The target is a bacterial YgiT-type zinc finger domain-containing protein.

Target sequence: MKCHICGGEVKVATSDMPFKLEANRIVIFKNLPVLQCGQCGEYLIEDPVMARVEEMLDRIDASAELEIVRYAA

Starting nanobody, numbered sequentially like the target: QVQLVESGGGLVQPGGSLRLSCAASGFKLILYTVAWFRQAPGKEREGVSWLIVNLGETTYVDSVKDRFTISRHNANNTVYLQMNMLKPEDTAIYYCAASKYLGFPRPPEGYDYWGQGTQVTVSS

Backbone model:
């Protein structure tokens, strides 16, 4: 698969990715399935994973300042 | 349905300020890079400001640095561009765009969703 930005090879990977929400809240998703361009290093999150992350974010307690969750399909 | 809608454009005098809004529906901006592009008459569309929404990281072209501020309001699923000290050369149609790539894609081809644009005119 080719990177739409730089034309480099995109490879399957996982990432522990932080999401900085409003009010200085941080959610870290462990083992997030990503694609990463080997040339420019930019990440791509595929649509099914995006949808799942959105669902998980909707369930996060709004009062928590830091939460670490494991990605689960 | 995925949609981006810009608002907040208008006519201002040089030195004035405007705040543009980019509201998303059908998807959460926190999963994207959002960029503001602009296109002046007879010119190519150019990026001016970028935000990796989940990280809160930003960058700007030099010509707008220290005058423009890109920001987010995740509860409203909206990204803003605060434009201060506006100059006649800032006159353009401003577009917001979202990319599935979480970095700073520079060319318009790196963007998956686009708004229809909002006109900003800086004139006395």
């Amino acid at each position: 698969m080719k990177c739409h930005i730089c034309g480099g090879e995109v490879k399957v990977a996982t990432s522990d990715m932080p999401f900085k929400l409003e009010a200085n809240r941080i959610v870290i998703f462990k083992n997030l399935p990503v694609l990463q361009c080997g040339q420019c290093g930019e990440y791509l999150i595929e649509d099914p994973v995006m949808a799942r992350v959105e669902e998980m974010l909707d369930r996060i307690d709004a009062s928590a300042e830091l939460e670490i969750v494991r990605y689960a399909a | 349905q995925v949609q981006l809608v810009e608002s907040g454009g208008g006519l201002v005098q040089p030195g004035g300020s405007l705040r543009l809004s980019c509201a998303a529906s059908g998807f959460k901006l926190i999963l994207y890079t959002v960029a503001w592009f602009r296109q002046a008459p007879g010119k190519e569309r150019e990026g001016v400001s970028w935000l990796i929404v989940n990280l809160g990281e930003t960058t700007y072209v030099d010509s707008v640095k220290d005058r423009f501020t890109i920001s987010r309001h995740n509860a409203n699923n909206t990204v803003y561009l605060q434009m201060n000290m506006l100059k006649p050369e800032d006159t353009a149609i401003y577009y917001c765009a979202a990319s599935k790539y979480l970095g700073f894609p520079r060319p318009p081809e790196g963007y998956d969703y686009w708004g229809q644009g909002t006109q900003v005119t800086v004139s006395s």

All structures and outcomes here are computed predictions, not laboratory measurements.

Q: In the starting design, our first reference, binder Leu102 rests against target Met17 and Ile45 and shares a backbone hydrogen bond with Tyr43. What does L102P do?

A: Predicted binding is reduced, and the reference stays. No reliable pose emerges, but proline lacks a backbone NH and may disrupt the pairing with target Tyr43.

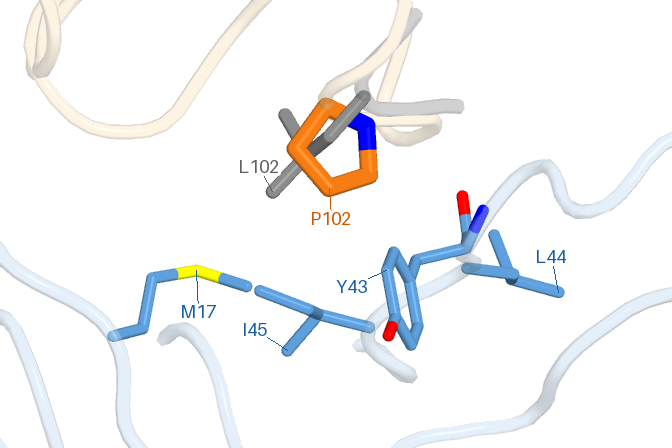
L102P near target Met17, Tyr43 and Ile45, with the old side chain gray, the new one orange and target residues blue. Dashes in these pictures mark polar contacts in a single prediction; the text counts only contacts that most of the models share.

Q: Binder Tyr32 and Lys100 touch target Met50, Lys100 forms a salt bridge with Asp47, Tyr101 contacts Cys3, His4, Ile5 and Leu44, and Gly110 grazes Ile5. How does Y32D+K100Y+Y101W+G110P fare?

A: It ranks lower and is dropped. Its placement is uncertain, so losing the salt bridge is only one possible cause.

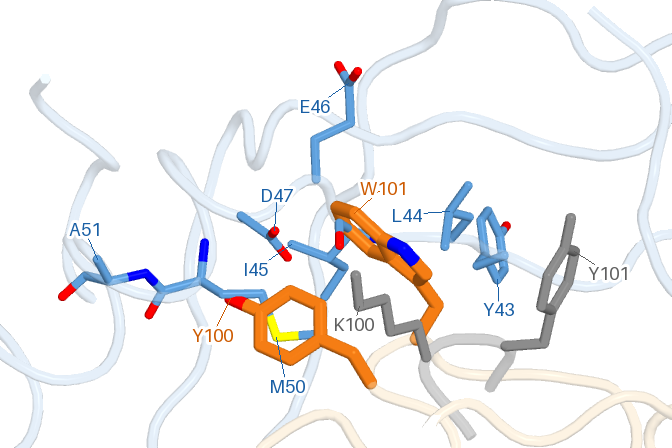
Y101W and K100Y overlaid on the reference pose, near target Leu44, Asp47 and Met50.

Q: Binder Leu31 sits against target Phe19, Met50, Val53 and Glu54. The binder's own Val53 brushes target Lys20, Leu102 pairs with Tyr43, and Pro105 touches Ile5. What follows from L31N+V53P+L102K+P105L?

A: The predicted effect is negative, and the reference holds. There is no dependable pose, though swapping both leucines for polar residues plausibly costs hydrophobic contact.

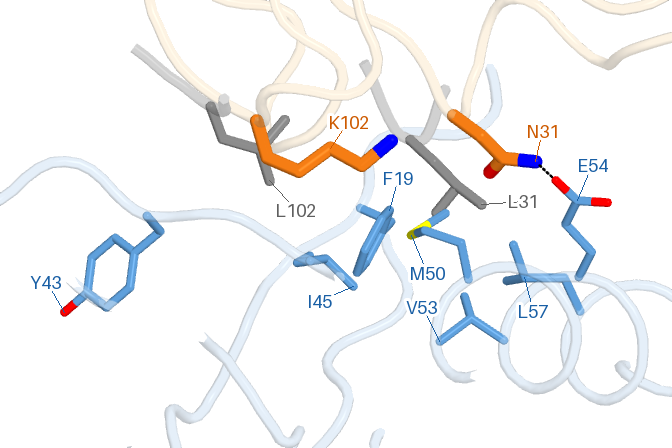
L31N and L102K with target Phe19, Tyr43, Ile45 and Met50.

Q: Binder Lys28 contacts target Glu54 and Asp58, Ile30 and Leu31 share Phe19, and Gly110 skims Ile5. What about K28R+I30N+L31Y+G110R?

A: This design ranks lower and is set aside. Tyrosine may be too bulky at binder position 31, but without a trustworthy structure the cause stays open.

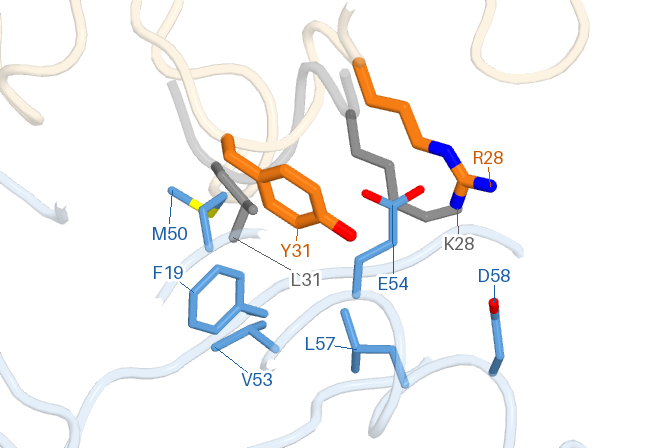
L31Y and K28R beside target Phe19, Met50, Glu54 and Asp58.

Q: K28L+I30P+L31Y+P105F again replaces the binder residues facing target Glu54, Asp58 and Phe19, along with the proline against Ile5. What happens?

A: Predicted binding is reduced, leaving the reference in place. The pose is unclear. Leucine cannot keep the salt bridge to target Asp58, but any of these mutations could contribute.

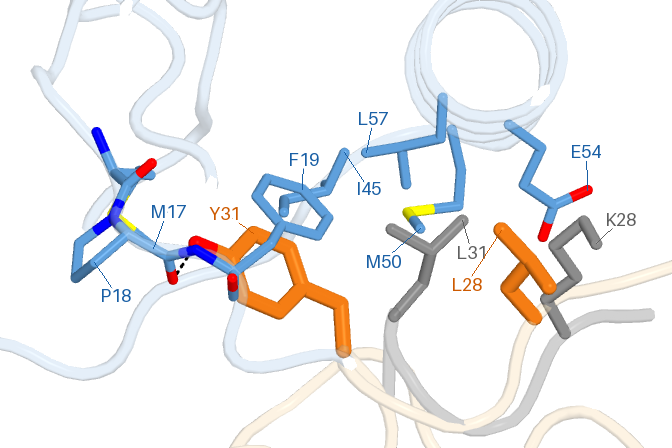
L31Y and K28L near target Phe19, Met50, Glu54 and Leu57.

Q: Binder Lys28 pairs with target Asp58, Leu55 touches Pro18, Leu102 contacts Met17, Tyr43 and Ile45, and Phe104 scarcely reaches Glu42. How does K28R+L55W+L102F+F104A compare?

A: It ranks higher and becomes the reference. Binder Arg28 keeps the salt bridge, Trp55 lies against target Lys20 and Ile26, and Phe102 adds packing with Phe19 and Tyr43. Binder Lys100 and Tyr113 gain hydrogen bonds to target Ile45 and Asp47, respectively, while Asn54 loses Pro18 and Phe19. Broader aromatic packing may help, but no mutation is isolated.

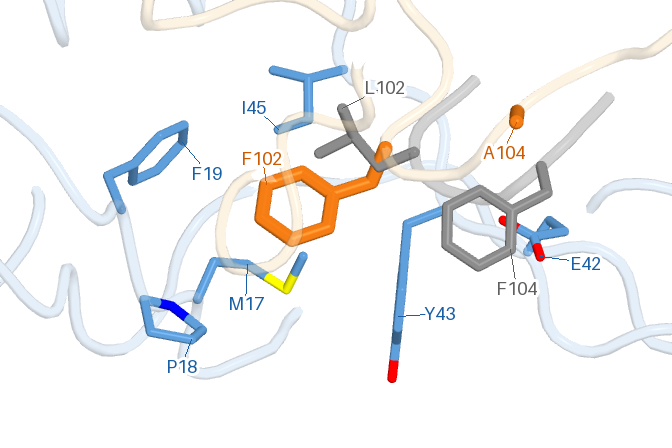
L102F and F104A with target Met17, Phe19, Glu42 and Tyr43.

Q: Binder Arg28 forms a salt bridge with target Asp58, and Tyr32 leans on Met50. What does R28L+Y32M do?

A: The predicted effect is negative, so neither mutation is kept. No convincing pose results. Both designs with Leu28 rank lower, suggesting that positive charge matters there, although both carry other mutations.

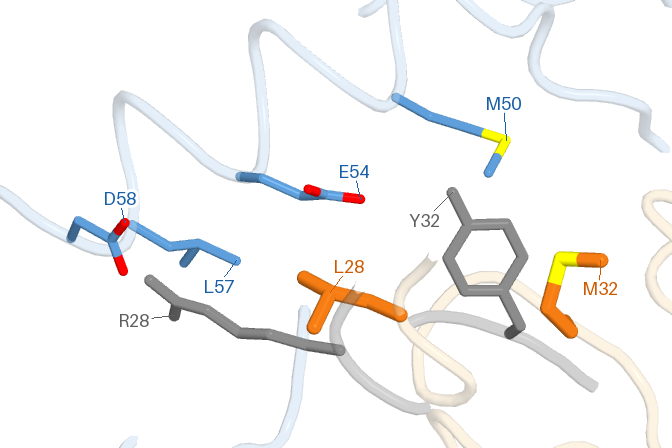
R28L and Y32M near target Met50, Glu54 and Asp58.

Q: Binder Tyr101 hydrogen-bonds to the backbone of target His4 and packs against His4, Ile5 and Leu44. What is the effect of Y101K?

A: Predicted binding is reduced, and tyrosine stays. The complex cannot be placed reliably, but a flexible, charged chain is probably a poor substitute for a flat ring here.

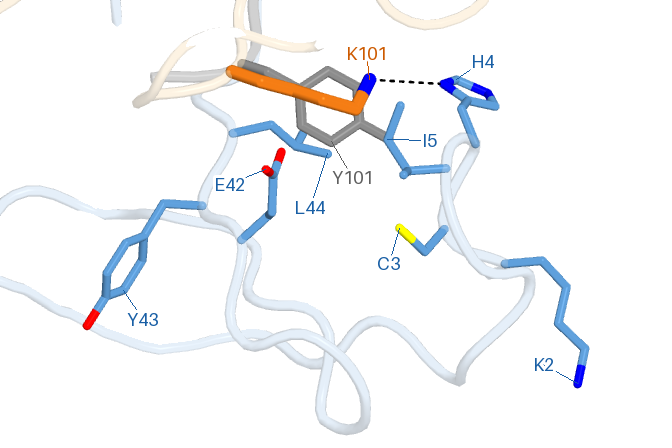
Y101K among target His4, Ile5, Glu42 and Leu44.

Q: Binder Ile30 now touches target Leu21. How does I30Y fare?

A: Predicted binding is improved, making this the reference. Tyr30 touches the same leucine, so the contacts alone do not explain the gain. Its ring may cover more surface.

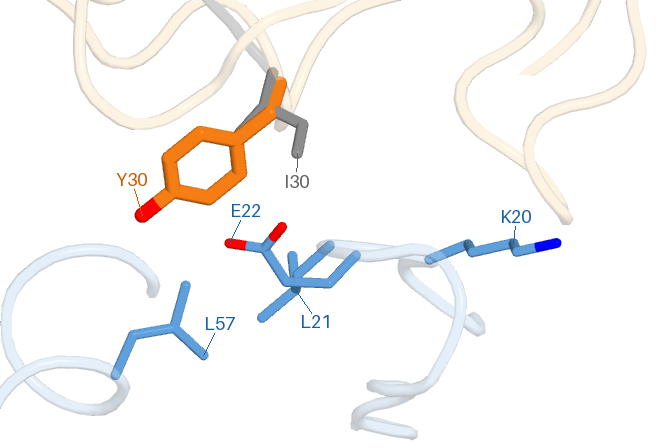
I30Y beside target Lys20, Leu21, Glu22 and Leu57.

Q: Binder Tyr101 contacts target Cys3, His4, Ile5, Glu42 and Leu44, while Phe102 covers Met17, Pro18, Phe19 and Ile45. What comes of Y101H+F102L?

A: The design ranks higher, and both mutations carry forward. Binder His101 keeps the hydrogen bond to target His4 and still packs against His4, Glu42 and Leu44. Binder Leu102 retains its backbone pairing with Tyr43 and gains a hydrogen bond to Glu42. The smaller pair may fit better together, but their contributions cannot be separated.

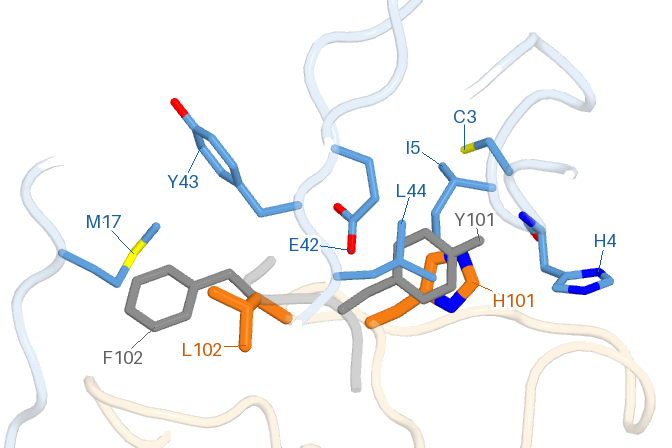
Y101H and F102L with target His4, Glu42, Tyr43 and Leu44.

Q: Binder Asn54 hydrogen-bonds to the backbone of target Pro18 and Lys20, Tyr32 touches Met50, and Phe27 and Gly110 graze Glu54 and His4, respectively. What does F27I+Y32I+N54Y+G110H do?

A: It ranks far lower and is discarded. The pose shifts, with binder Ile27 meeting target Met50, Tyr54 meeting Met17 and His110 meeting Ile5, while Ile32 has no stable partner. The hydrogen bonds from binder position 54 disappear, as does Arg28's salt bridge to target Asp58. These losses probably outweigh the new packing.

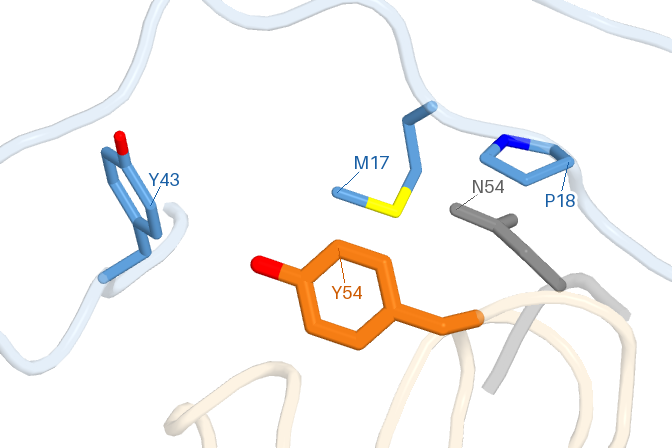
N54Y near target Met17, Pro18 and Tyr43, with the reference binder overlaid on the new pose.

Q: Besides bonding to the target backbone, binder Asn54 rests on Phe19. What does N54Q do alone?

A: Predicted binding is essentially unchanged, and the reference stays. Gln54 keeps only the bond to target Pro18, while binder Arg72 gains one to the Lys20 backbone, perhaps compensating.

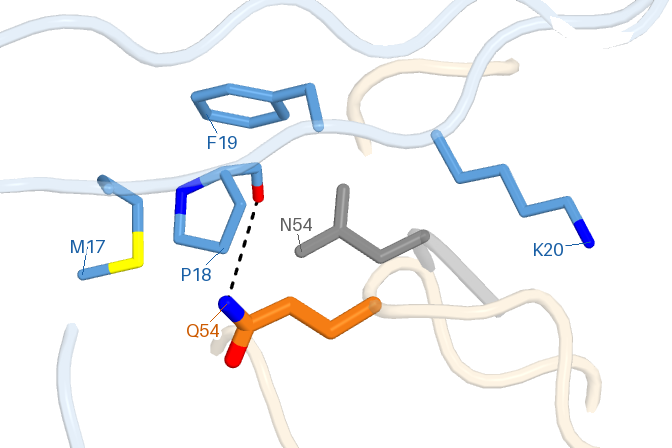
N54Q with target Pro18, Phe19 and Lys20.

Q: Binder Asn54 contacts target Pro18 through Lys20, and Ala104 only brushes Ile5. How does N54Q+A104F compare?

A: It ranks lower and is not adopted. Binder Gln54 again bonds to target Pro18, and Phe104 hardly reaches Ile5. Since N54Q alone is neutral, A104F is the likely cause, though its contacts do not show why.

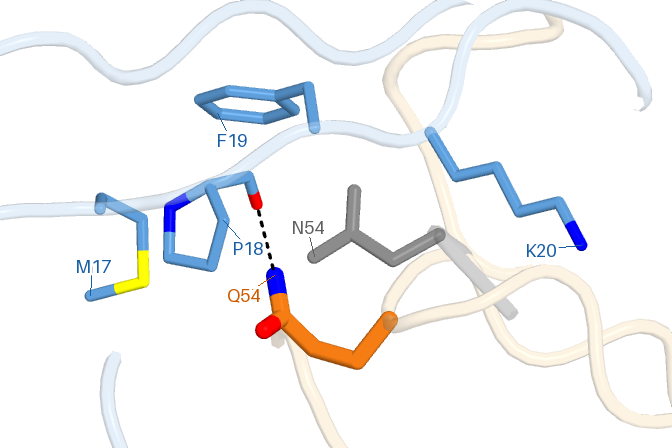
N54Q beside target Met17, Pro18, Phe19 and Lys20.

Q: Binder Asn54 and Trp55 both contact target Pro18 and Lys20, Trp55 also covers Ile26, His101 meets His4, Glu42 and Leu44, and Ala104 skims Ile5. What about N54R+W55M+H101Y+A104Y?

A: The predicted effect is negative, and the reference holds. Binder Arg54 trades its hydrogen bonds for packing against target Met17, Met55 and Tyr104 make only glancing contact, and Tyr101 adds Ile5. The salt bridge from binder Lys100 to target Glu46 also goes. Losses at binder positions 54 and 55 are a plausible but unisolated cause.

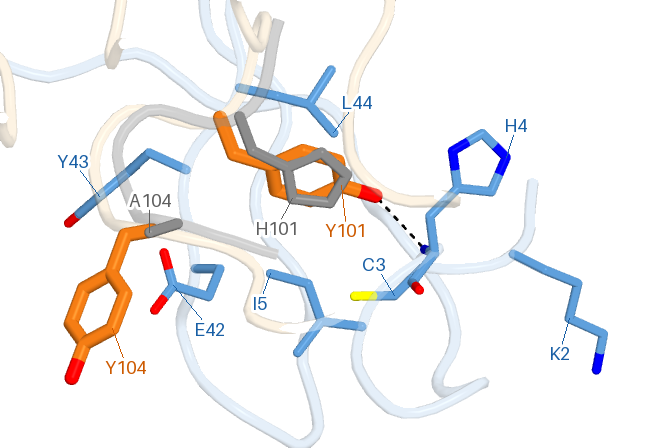
H101Y and A104Y near target His4, Ile5, Glu42 and Leu44.

Q: Binder Val53 has no lasting target contact, while its neighbor Asn54 engages target Pro18, Phe19 and Lys20. What does V53A+N54Q do?

A: Predicted binding is greatly improved, and this becomes the reference. Binder Gln54 bonds to target Pro18, packs against Phe19 and pairs backbones with Lys20. Binder Arg72 also bonds to Lys20, while Leu102 loses Met17. Ala53 has no steady target contact, yet it is all that separates this design from the neutral N54Q. A smaller neighbor may let Gln54 settle against the target strand, although V53A is untested alone.

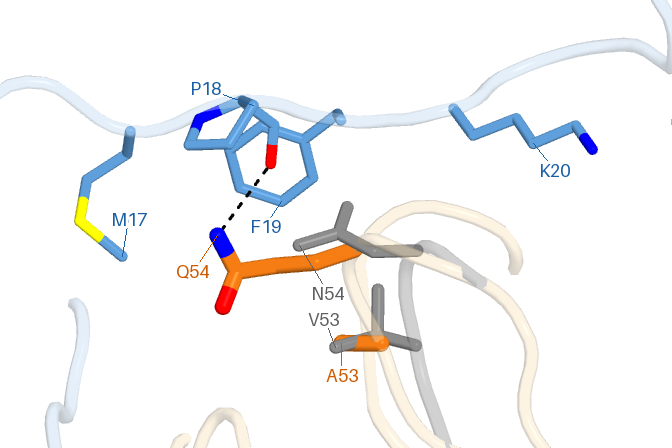
N54Q and V53A with target Pro18, Phe19 and Lys20.

Q: Binder Pro105 lies against target His4 and Ile5. What is the effect of P105E?

A: The predicted effect is strongly negative, so proline stays. Glu105 finds no stable partner, and binder His101 and Glu109 lose their hydrogen bonds to target His4, although Arg106 gains a salt bridge to Glu42. Proline probably both supplies nonpolar contact and holds the loop in shape.

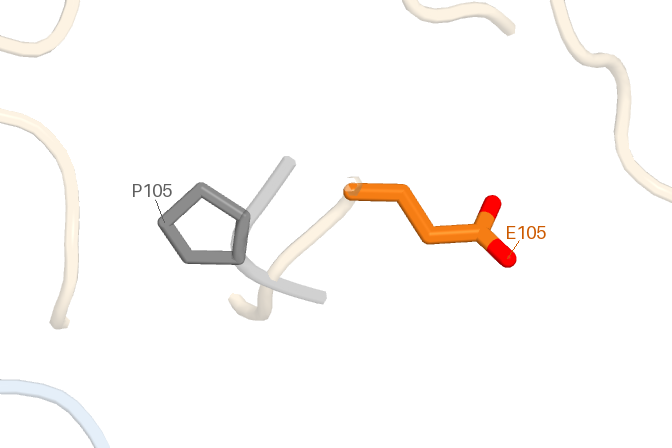
P105E with the reference binder overlaid on the new pose and no target residue close enough to draw.

The best design overall carries K28R+I30Y+V53A+N54Q+L55W+Y101H+F104A. It ranks far higher than the start, and its interface is predicted with confidence.

Final sequence: QVQLVESGGGLVQPGGSLRLSCAASGFRLYLYTVAWFRQAPGKEREGVSWLIAQWGETTYVDSVKDRFTISRHNANNTVYLQMNMLKPEDTAIYYCAASKHLGAPRPPEGYDYWGQGTQVTVSS

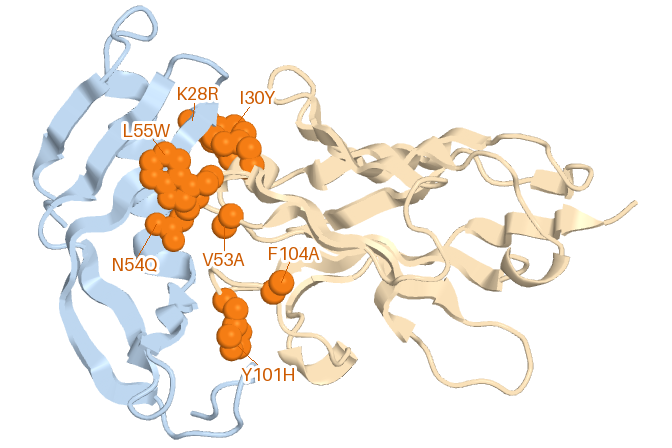
The final complex, with the target pale blue, the binder pale orange and side chains that differ from the start as orange spheres.

Against this target, the predictions favor backbone pairing with two strands, supported by nonpolar packing. At target Pro18 through Lys20, they favor binder Gln54 together with a small Ala53, with aromatic Trp55 and Tyr30 covering nearby target Ile26 and Leu21. At target Glu42 through Ile45, they favor a hydrophobic binder residue 102, leucine or phenylalanine, whose backbone can pair with Tyr43. A hydrogen-bonding ring at binder 101 and proline at 105 suit the target loop around His4.

Toward the target helix, the favored binder keeps Leu31 and Tyr32 on Met50 and offers positive charges to acidic residues: Arg28 to Glu54 and Asp58, and Lys100 to Glu46 and Asp47.

In the binder, the predictions disfavor Lys101, Pro102 and especially Glu105. Less certainly, because other mutations accompany them, they also disfavor Leu28, Asn31 or Tyr31, Tyr54 or Arg54, and large aromatic residues at 104.